# Side-chain changes in a minibinder against ATP synthase subunit delta

Target, ATP synthase subunit delta from a Bacteroidota bacterium: MQGTRVASRYAKSFIDLTTEQGVFEEAYKDMKYILDTCKSNHDFDVFLKSPVIKSDKKQSVFKKLFEGKLNKVTDAFIHLMTGKRREIYLIEIAQEFVNQYKEKKKILTAIVTTANGIDEVTRKKVMEIVKGKGSNEVVLEEKINKNIIGGFILRVGDQQIDASIARKLNNLKRSFKESPFLKEI

Starting binder, 65 residues: SYLERRLAALQAIEDKTDVDLIIAQLRIMLKGEPPTRREFNRVTALQTKLAETQAQIAEVRRAMQ

Predicted starting complex, target first:
């Protein structure tokens, strides 16, 4: 809870700085790289949050992990934070940077769930639906759920569209039950 | 309680001051030149404010024991 508020403050200030320095887009790529590093190394978060690992050792590990990968502004930021023992928030800061970047650019993340993977027809339909919501750019994330008989389920933020065959079959079942009065007209 | 609200307020000041200090130092580092008098005074003022805030937090925590 408190870590999220602190991380949001750091992210906002770092966005402002990187915008001033003309490296806002590079910093975004750097933050995504840091998040991907966390996903690829299960112990990275534990390492970051360790109070017993000295700052200079953490600096050495960051240099090995990120050397040649990060913009100099991002690299200097991590270095300074680590010297002040604020590296414990690095993952949360990176996530908040990405969230605030998407808000500033109005980028929508669409999660598409299908039984066997997304095809070109479904991809085009999804892109049409999401662009109709006024976004400038869409990032698709694919999920597979074999329990979906066919079609797709699309989630954008809090909204969900269920275009699966299972949903259509349930609608047909309801429609048959709801039409007994048509026989009398 | 009063002490809990005071601690939370001081921690918010500490967080803001800490972020401001890191950003100010980063600006100086990135230009690759010695700080101007204005930049030096700002960093010094932020360091002083951070130290004072941390001392006040310690006082409140002792009072909460």
């Amino acid at each position: 809870m408190q870590g999220t508020r602190v991380a949001s403050r750091y992210a906002k200030s770092f966005i402002d700085l990187t915008t001033e320095q003309g490296v806002f887009e590079e910093a975004y790529k750097d933050m995504k790289y840091i998040l991907d590093t966390c996903k690829s190394n299960h112990d990275f978060d534990v390492f970051l949050k360790s109070p017993v690992i000295k700052s200079d050792k953490k600096q050495s590990v960051f240099k090995k992990l990120f050397e040649g990968k990060l913009n100099k502004v991002t690299d200097a930021f991590i270095h300074l934070m680590t010297g002040k023992r604020r590296e414990i928030y690095l993952i949360e800061i990176a996530q908040e940077f990405v969230n605030q970047y998407k808000e500033k650019k109005k980028i929508l993340t669409a999660i598409v769930t299908t039984a066997n993977g997304i095809d070109e027809v479904t991809r085009k339909k999804v892109m049409e639906i999401v662009k109709g919501k006024g976004s400038n750019e869409v990032v698709l994330e694919e999920k597979i759920n074999k329990n979906i008989i066919g079609g797709f389920i699309l989630r954008v933020g809090d909204q969900q569209i269920d275009a699966s065959i299972a949903r259509k079959l349930n609608n047909l079942k309801r429609s048959f039950k709801e039409s007994p009065f048509l026989k009398e007209i | 309680s009063y002490l809990e609200r005071r601690l939370a307020a001081l921690q918010a000041i500490e967080d803001k001051t800490d972020v401001d200090l890191i950003i100010a130092q980063l600006r100086i580092m990135l230009k690759g030149e010695p700080p101007t008098r204005r930049e030096f005074n700002r960093v010094t003022a932020l360091q002083t404010k951070l130290a004072e805030t941390q001392a006040q937090i310690a006082e409140v925590r002792r009072a909460m024991q």

The site was a helical surface of the target, where Tyr10, Leu17, Ala76, Phe77 and Leu80 offered largely nonpolar contacts and Arg5, Arg9, Glu20, Lys84 and Arg86 supplied charge. The binder met it with its first helix. All structures and binding effects here are model predictions, not experimental findings.

Each trial mutated the baseline, meaning the best binder so far, and mutations were carried forward only when they produced a new baseline.

## Trial 1: Position 27

Valine in place of Arg27 appeared inconsequential for predicted binding. Arginine had rested against target Leu17 and formed a salt bridge with target Glu20, whereas the short, neutral valine only grazed Leu17. The salt bridge therefore seemed dispensable.

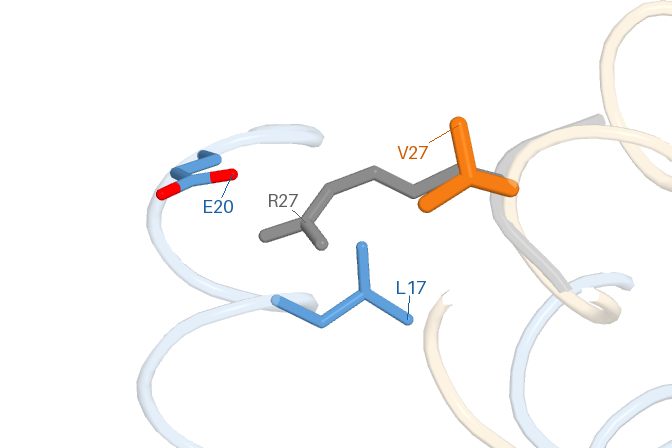
Valine in place of Arg27, with the old side chain gray, the new one orange, and target Leu17 and Glu20 blue. In every panel, a dashed line is a polar contact in that particular model; a bond that most other predictions lack is treated as absent in the text.

## Trial 2: Position 14

Arginine in place of Glu14 was flagged as possibly neutral for predicted affinity. Neither side chain held a steady contact with the target, which probably explained why the charge could be reversed in this design.

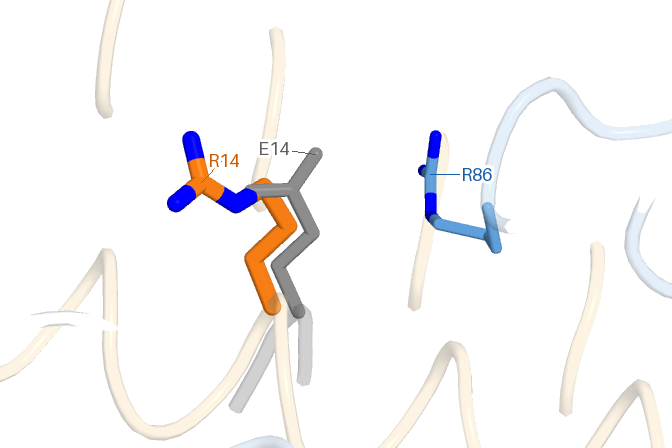
Arginine in place of Glu14, with target Arg86.

## Trial 3: Position 18

Modelling glutamine in place of Asp18 suggested unchanged binding. Aspartate had made a hydrogen bond to target Tyr10 and a salt bridge with target Arg86, while glutamine scarcely reached either. Such polar contacts may yield little net benefit, because both partners give up interactions with water.

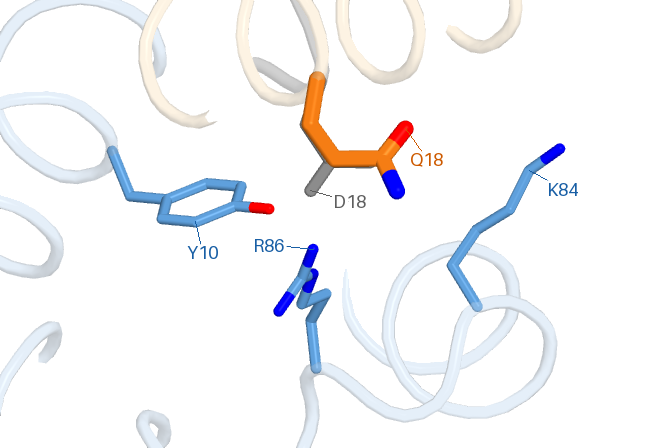
Glutamine in place of Asp18, with target Tyr10, Lys84 and Arg86.

## Trial 4: Position 30

With tryptophan in place of Leu30, the binder was predicted to rank below the baseline. Leucine had lain against target Gln21 and Val73, but the variant could not be placed reliably. The large indole ring may have exceeded the available space.

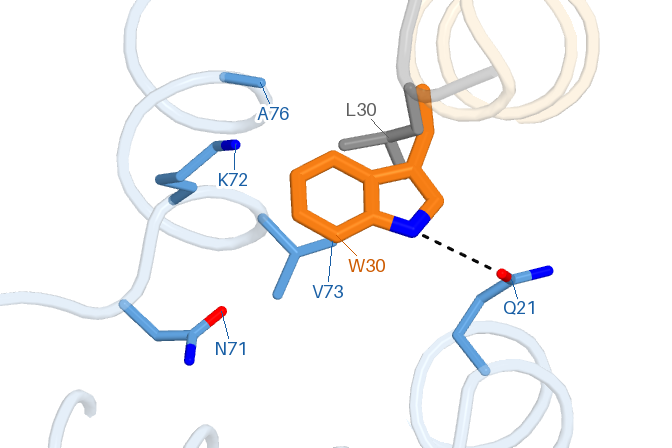
Tryptophan in place of Leu30, with target Gln21, Asn71, Lys72, Val73 and Ala76.

## Trial 5: Position 23

Methionine in place of Ile23 appeared highly beneficial to predicted binding. Isoleucine had contacted target Ser13; methionine kept that contact and also reached target Phe14 and Phe77, while binder Leu26 gained contact with Phe14. The longer, flexible side chain probably fitted these aromatic rings better. This variant became the baseline.

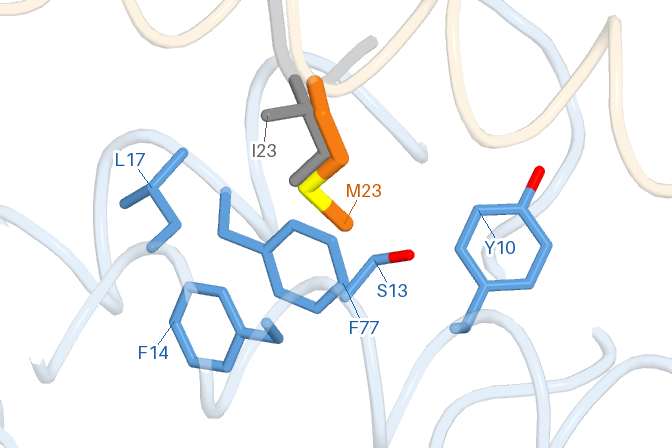
Methionine in place of Ile23, with target Tyr10, Ser13, Phe14, Leu17 and Phe77.

## Trial 6: Positions 23 and 26

Arginine in place of both Met23 and Leu26 was flagged for a large predicted loss of affinity. Between them, the original residues had covered target Ser13, Phe14, Leu17, Ala76 and Phe77. No dependable binding arrangement emerged for the variant. Burying charge on this mostly nonpolar patch was probably costly, although neither mutation was tested alone.

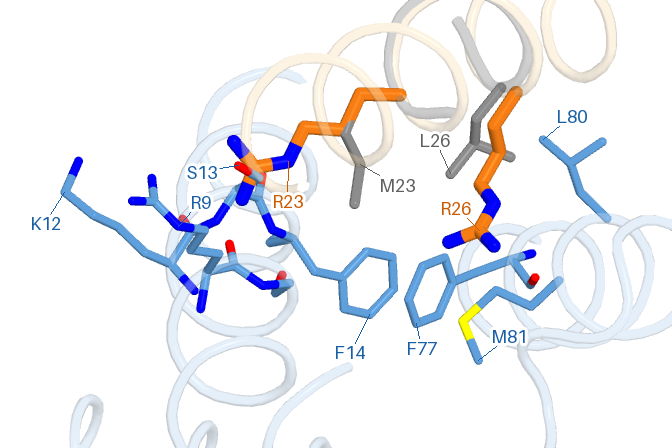
Arginine in place of Met23 and Leu26, overlaid on the earlier design's pose, with target Arg9, Tyr10, Lys12, Ser13, Phe14, Phe77, Leu80 and Met81.

## Trial 7: Position 22

Modelling valine in place of Ile22 suggested no change in binding. Both side chains sat against target Tyr10, Leu80 and Lys84, so a branched hydrophobic residue one carbon smaller apparently sufficed.

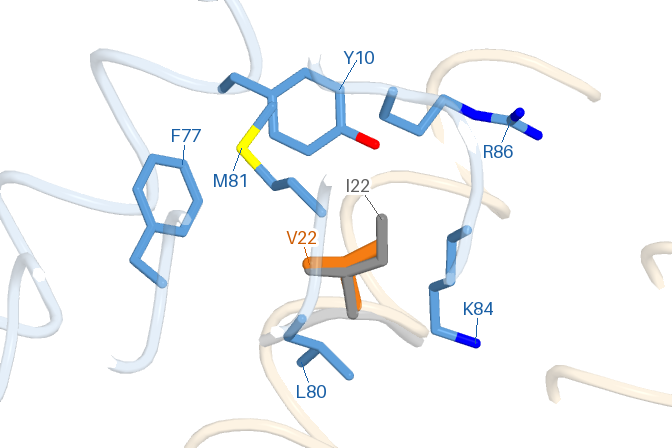
Valine in place of Ile22, with target Tyr10, Phe77, Leu80, Met81, Lys84 and Arg86.

## Trial 8: Positions 19 and 23

With phenylalanine in place of Val19 and isoleucine in place of Met23, predicted binding fell far below the baseline. Valine had contacted target Arg9 and Tyr10, and methionine target Ser13, Phe14 and Phe77; the variant's placement was uncertain. Reversing trial 5 could itself have explained the loss, so crowding by phenylalanine remained only a possibility.

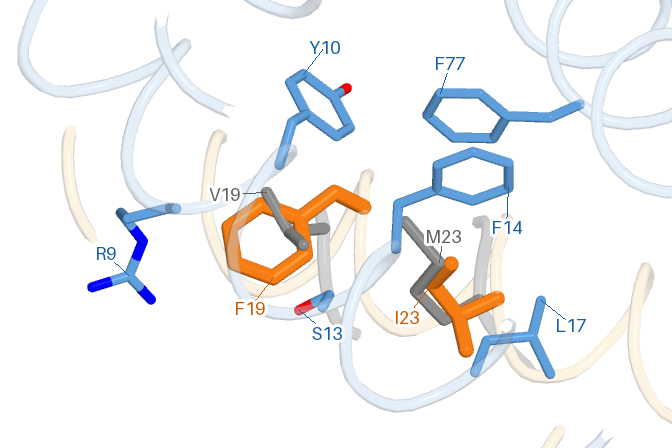
Phenylalanine in place of Val19 and isoleucine in place of Met23, with target Arg9, Tyr10, Ser13, Phe14, Leu17 and Phe77.

## Trial 9: Position 25

Tryptophan in place of Gln25 appeared detrimental to predicted binding. A hydrogen bond to target Lys84 gave way to contact with target Leu80, and binder Met29 lost its own contact with that leucine. The bulky ring may have gained its place at a neighbour's expense.

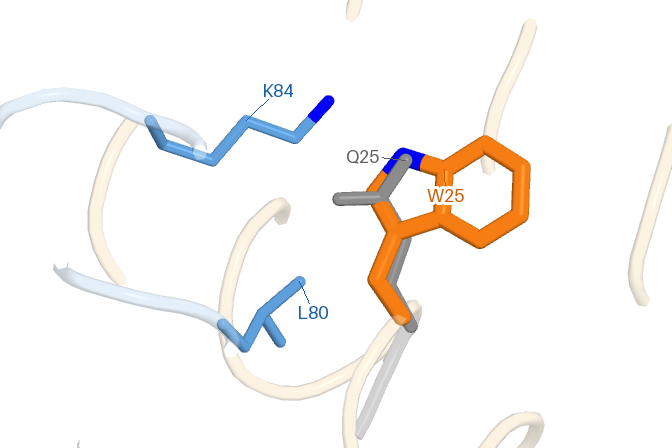
Tryptophan in place of Gln25, with target Leu80 and Lys84.

## Trial 10: Position 19

Serine in place of Val19 was flagged for a possible loss of predicted affinity. Serine retained the contacts with target Arg9 and Tyr10 and added a hydrogen bond to target Ser13, while binder Met23 reached target Leu17. The contacts thus did not explain the loss, although serine's smaller nonpolar surface may have mattered.

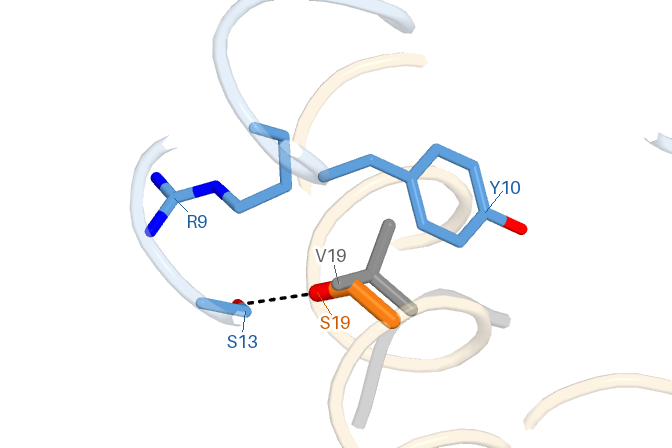
Serine in place of Val19, with target Arg9, Tyr10 and Ser13.

## Trial 11: Positions 16 and 30

Modelling aspartate in place of Lys16 together with phenylalanine in place of Leu30 suggested better binding. Lysine had only brushed target Arg9, whereas aspartate formed salt bridges with target Arg5 and Arg9. Phenylalanine kept leucine's contact with target Val73 and exchanged target Gln21 for Lys72 and Ala76.

Elsewhere, binder Glu14 and Asp20 gained salt bridges with target Arg86 and Arg9, respectively, and binder Leu21 met target Lys84. Binder Asp18 and Gln25 lost their hydrogen bonds. Charge complementarity, aromatic packing or both could have helped, and both mutations entered the baseline.

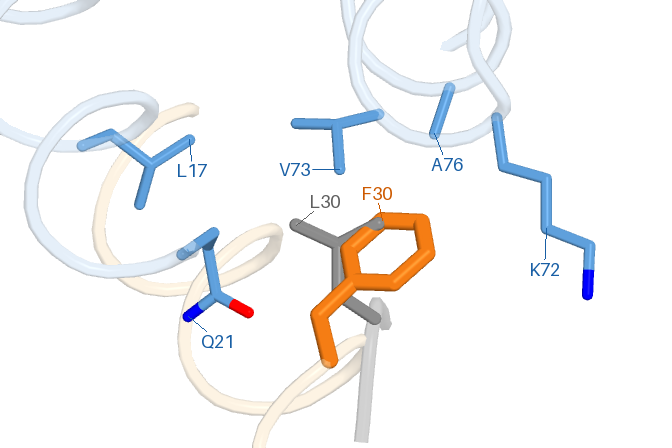
Phenylalanine in place of Leu30, with target Leu17, Gln21, Lys72, Val73 and Ala76.

## Trial 12: Position 18

With methionine in place of Asp18, the binder was predicted to rank above the baseline. The salt bridge with target Arg86 was replaced by packing against target Lys84 and Arg86, and binder Gln25 regained its hydrogen bond to Lys84. Lysine and arginine have hydrocarbon stems, which methionine probably suited better than the polar glutamine of trial 3. The mutation was carried forward.

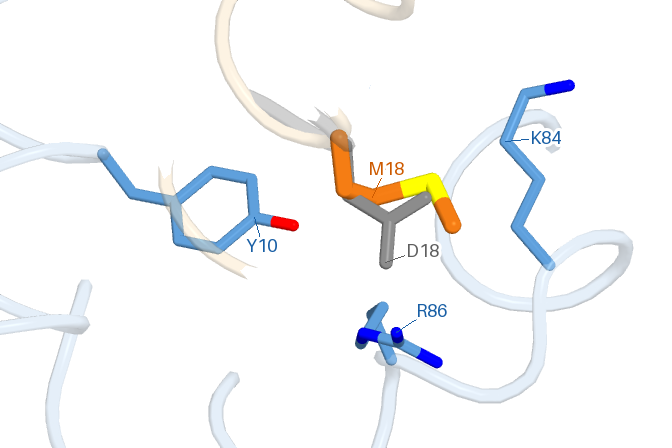
Methionine in place of Asp18, with target Tyr10, Lys84 and Arg86.

## Trial 13: Position 12

Methionine in place of Ala12 appeared to leave predicted binding unchanged. It lay against target Arg5, which alanine had hardly reached, but this contact at the end of the interface was perhaps too exposed to help.

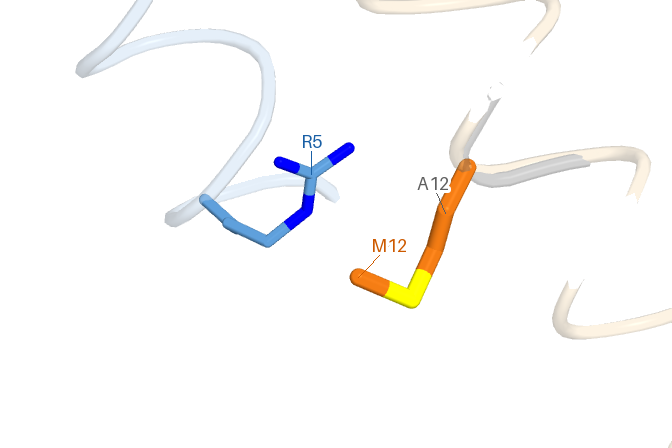
Methionine in place of Ala12, with target Arg5.

## Trial 14: Positions 22 and 25

Leucine in place of Ile22, combined with methionine in place of Gln25, was flagged as possibly neutral for computed affinity. Leucine kept target Tyr10, Leu80 and Met81 but lost Phe77 and Lys84. Methionine traded the hydrogen bond to target Lys84 for contact with Leu80, and binder Leu21 also parted from Lys84. The mutations were either individually mild or offset each other.

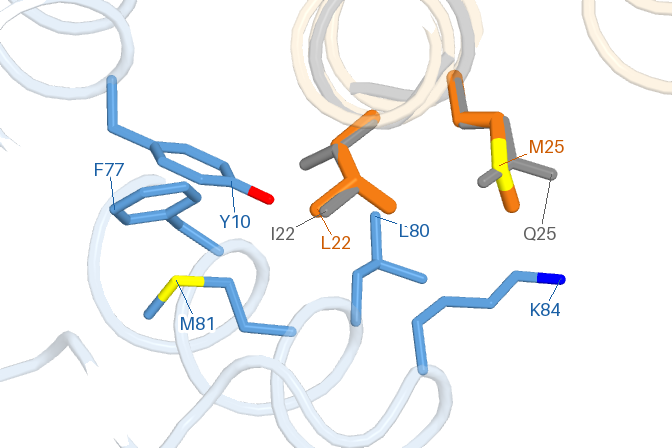
Leucine in place of Ile22 and methionine in place of Gln25, with target Tyr10, Phe77, Leu80, Met81 and Lys84.

## Trial 15: Positions 16 and 26

Modelling glycine in place of Asp16 and glutamate in place of Leu26 suggested much poorer binding. Glycine gave up the salt bridges with target Arg5 and Arg9, and binder Val19 and Asp20 lost their hold on Arg9. Glutamate lost target Phe14 but remained against Leu17, Ala76, Phe77 and Leu80, poor surroundings for a carboxylate. Either the missing ion pairs or the buried charge could have been responsible.

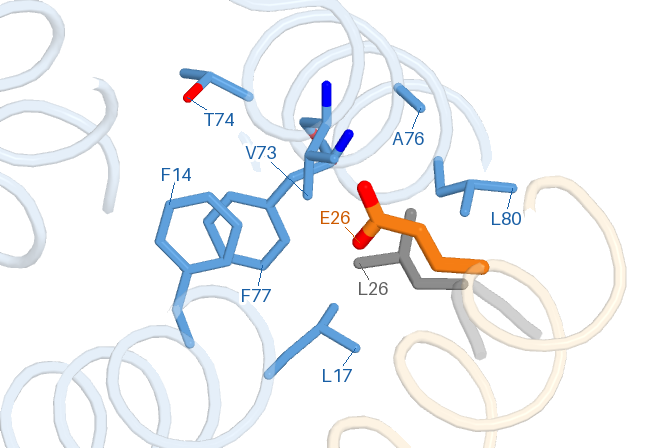
Glutamate in place of Leu26, with target Phe14, Leu17, Val73, Thr74, Ala76, Phe77 and Leu80.

## Trial 16: Position 23

With isoleucine in place of Met23, the binder was predicted to rank alongside the baseline. Isoleucine kept target Ser13 and Phe14 but lost Leu17 and Phe77, and binder Gln25 lost its hydrogen bond. The contrast with trial 5 suggested that the intervening mutations had made methionine's reach less important.

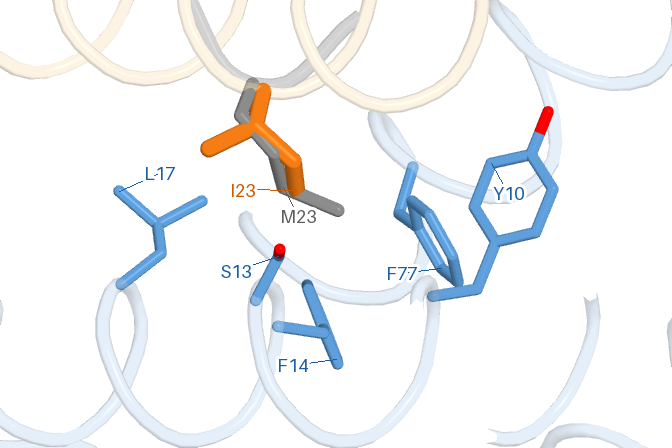
Isoleucine in place of Met23, with target Tyr10, Ser13, Phe14, Leu17 and Phe77.

## Trial 17: Positions 20 and 21

Glutamate in place of Asp20 and phenylalanine in place of Leu21 together appeared inconsequential for modelled binding. The acid still paired with target Arg9, and the ring preserved contact with target Lys84, although binder Ile22 and Gln25 lost theirs. Conserving each position's chemistry seemed sufficient.

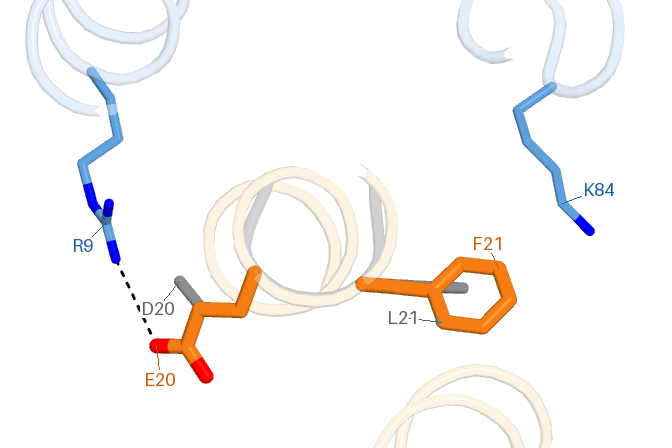
Glutamate in place of Asp20 and phenylalanine in place of Leu21, with target Arg9 and Lys84.

## Trial 18: Position 27

Glutamate in place of Arg27 was flagged for a large predicted drop in affinity. Contact with target Leu17 disappeared, and the salt bridge with target Glu20 became a close approach of like charges. Binder Met23, Gln25 and Leu26 also lost target Leu17, Lys84 and Phe14, respectively. Since valine had been tolerated here, repulsion was a likelier cause than the missing bridge.

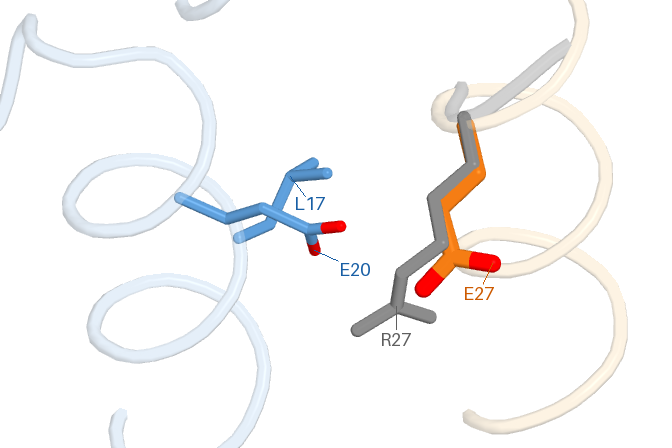
Glutamate in place of Arg27, with target Leu17 and Glu20.

## The final design and the target's preferences

The best design came from trial 12 and ranked far above the start in predicted binding. It carried Asp16, Met18, Met23 and Phe30, and its interface was modelled with confidence.

Final binder: SYLERRLAALQAIEDDTMVDLIMAQLRIMFKGEPPTRREFNRVTALQTKLAETQAQIAEVRRAMQ

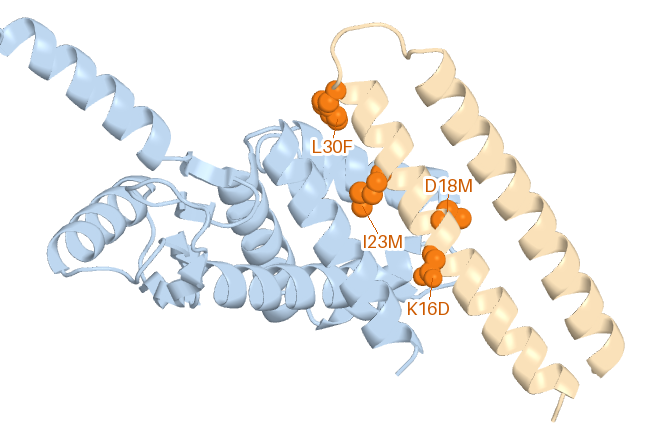
The final complex, with the target pale blue, the binder pale orange and side chains differing from the start as orange spheres.

The predictions favored a hydrophobic helix face built from binder positions 19, 22, 23 and 26, covering target Tyr10, Phe14, Leu17, Phe77 and Leu80. Valine suited position 19, leucine suited 26, and 22 accepted several aliphatic residues. Methionine was preferred at 23, though isoleucine matched it in the final background. Around this core, the predictions favored methionine at 18 and the combination of aspartate at 16, facing target Arg5 and Arg9, with phenylalanine at 30.

They disfavored serine at 19, tryptophan at 25 or 30, an acid at 27 opposite target Glu20, and the paired mutations that put charge at 23 or 26.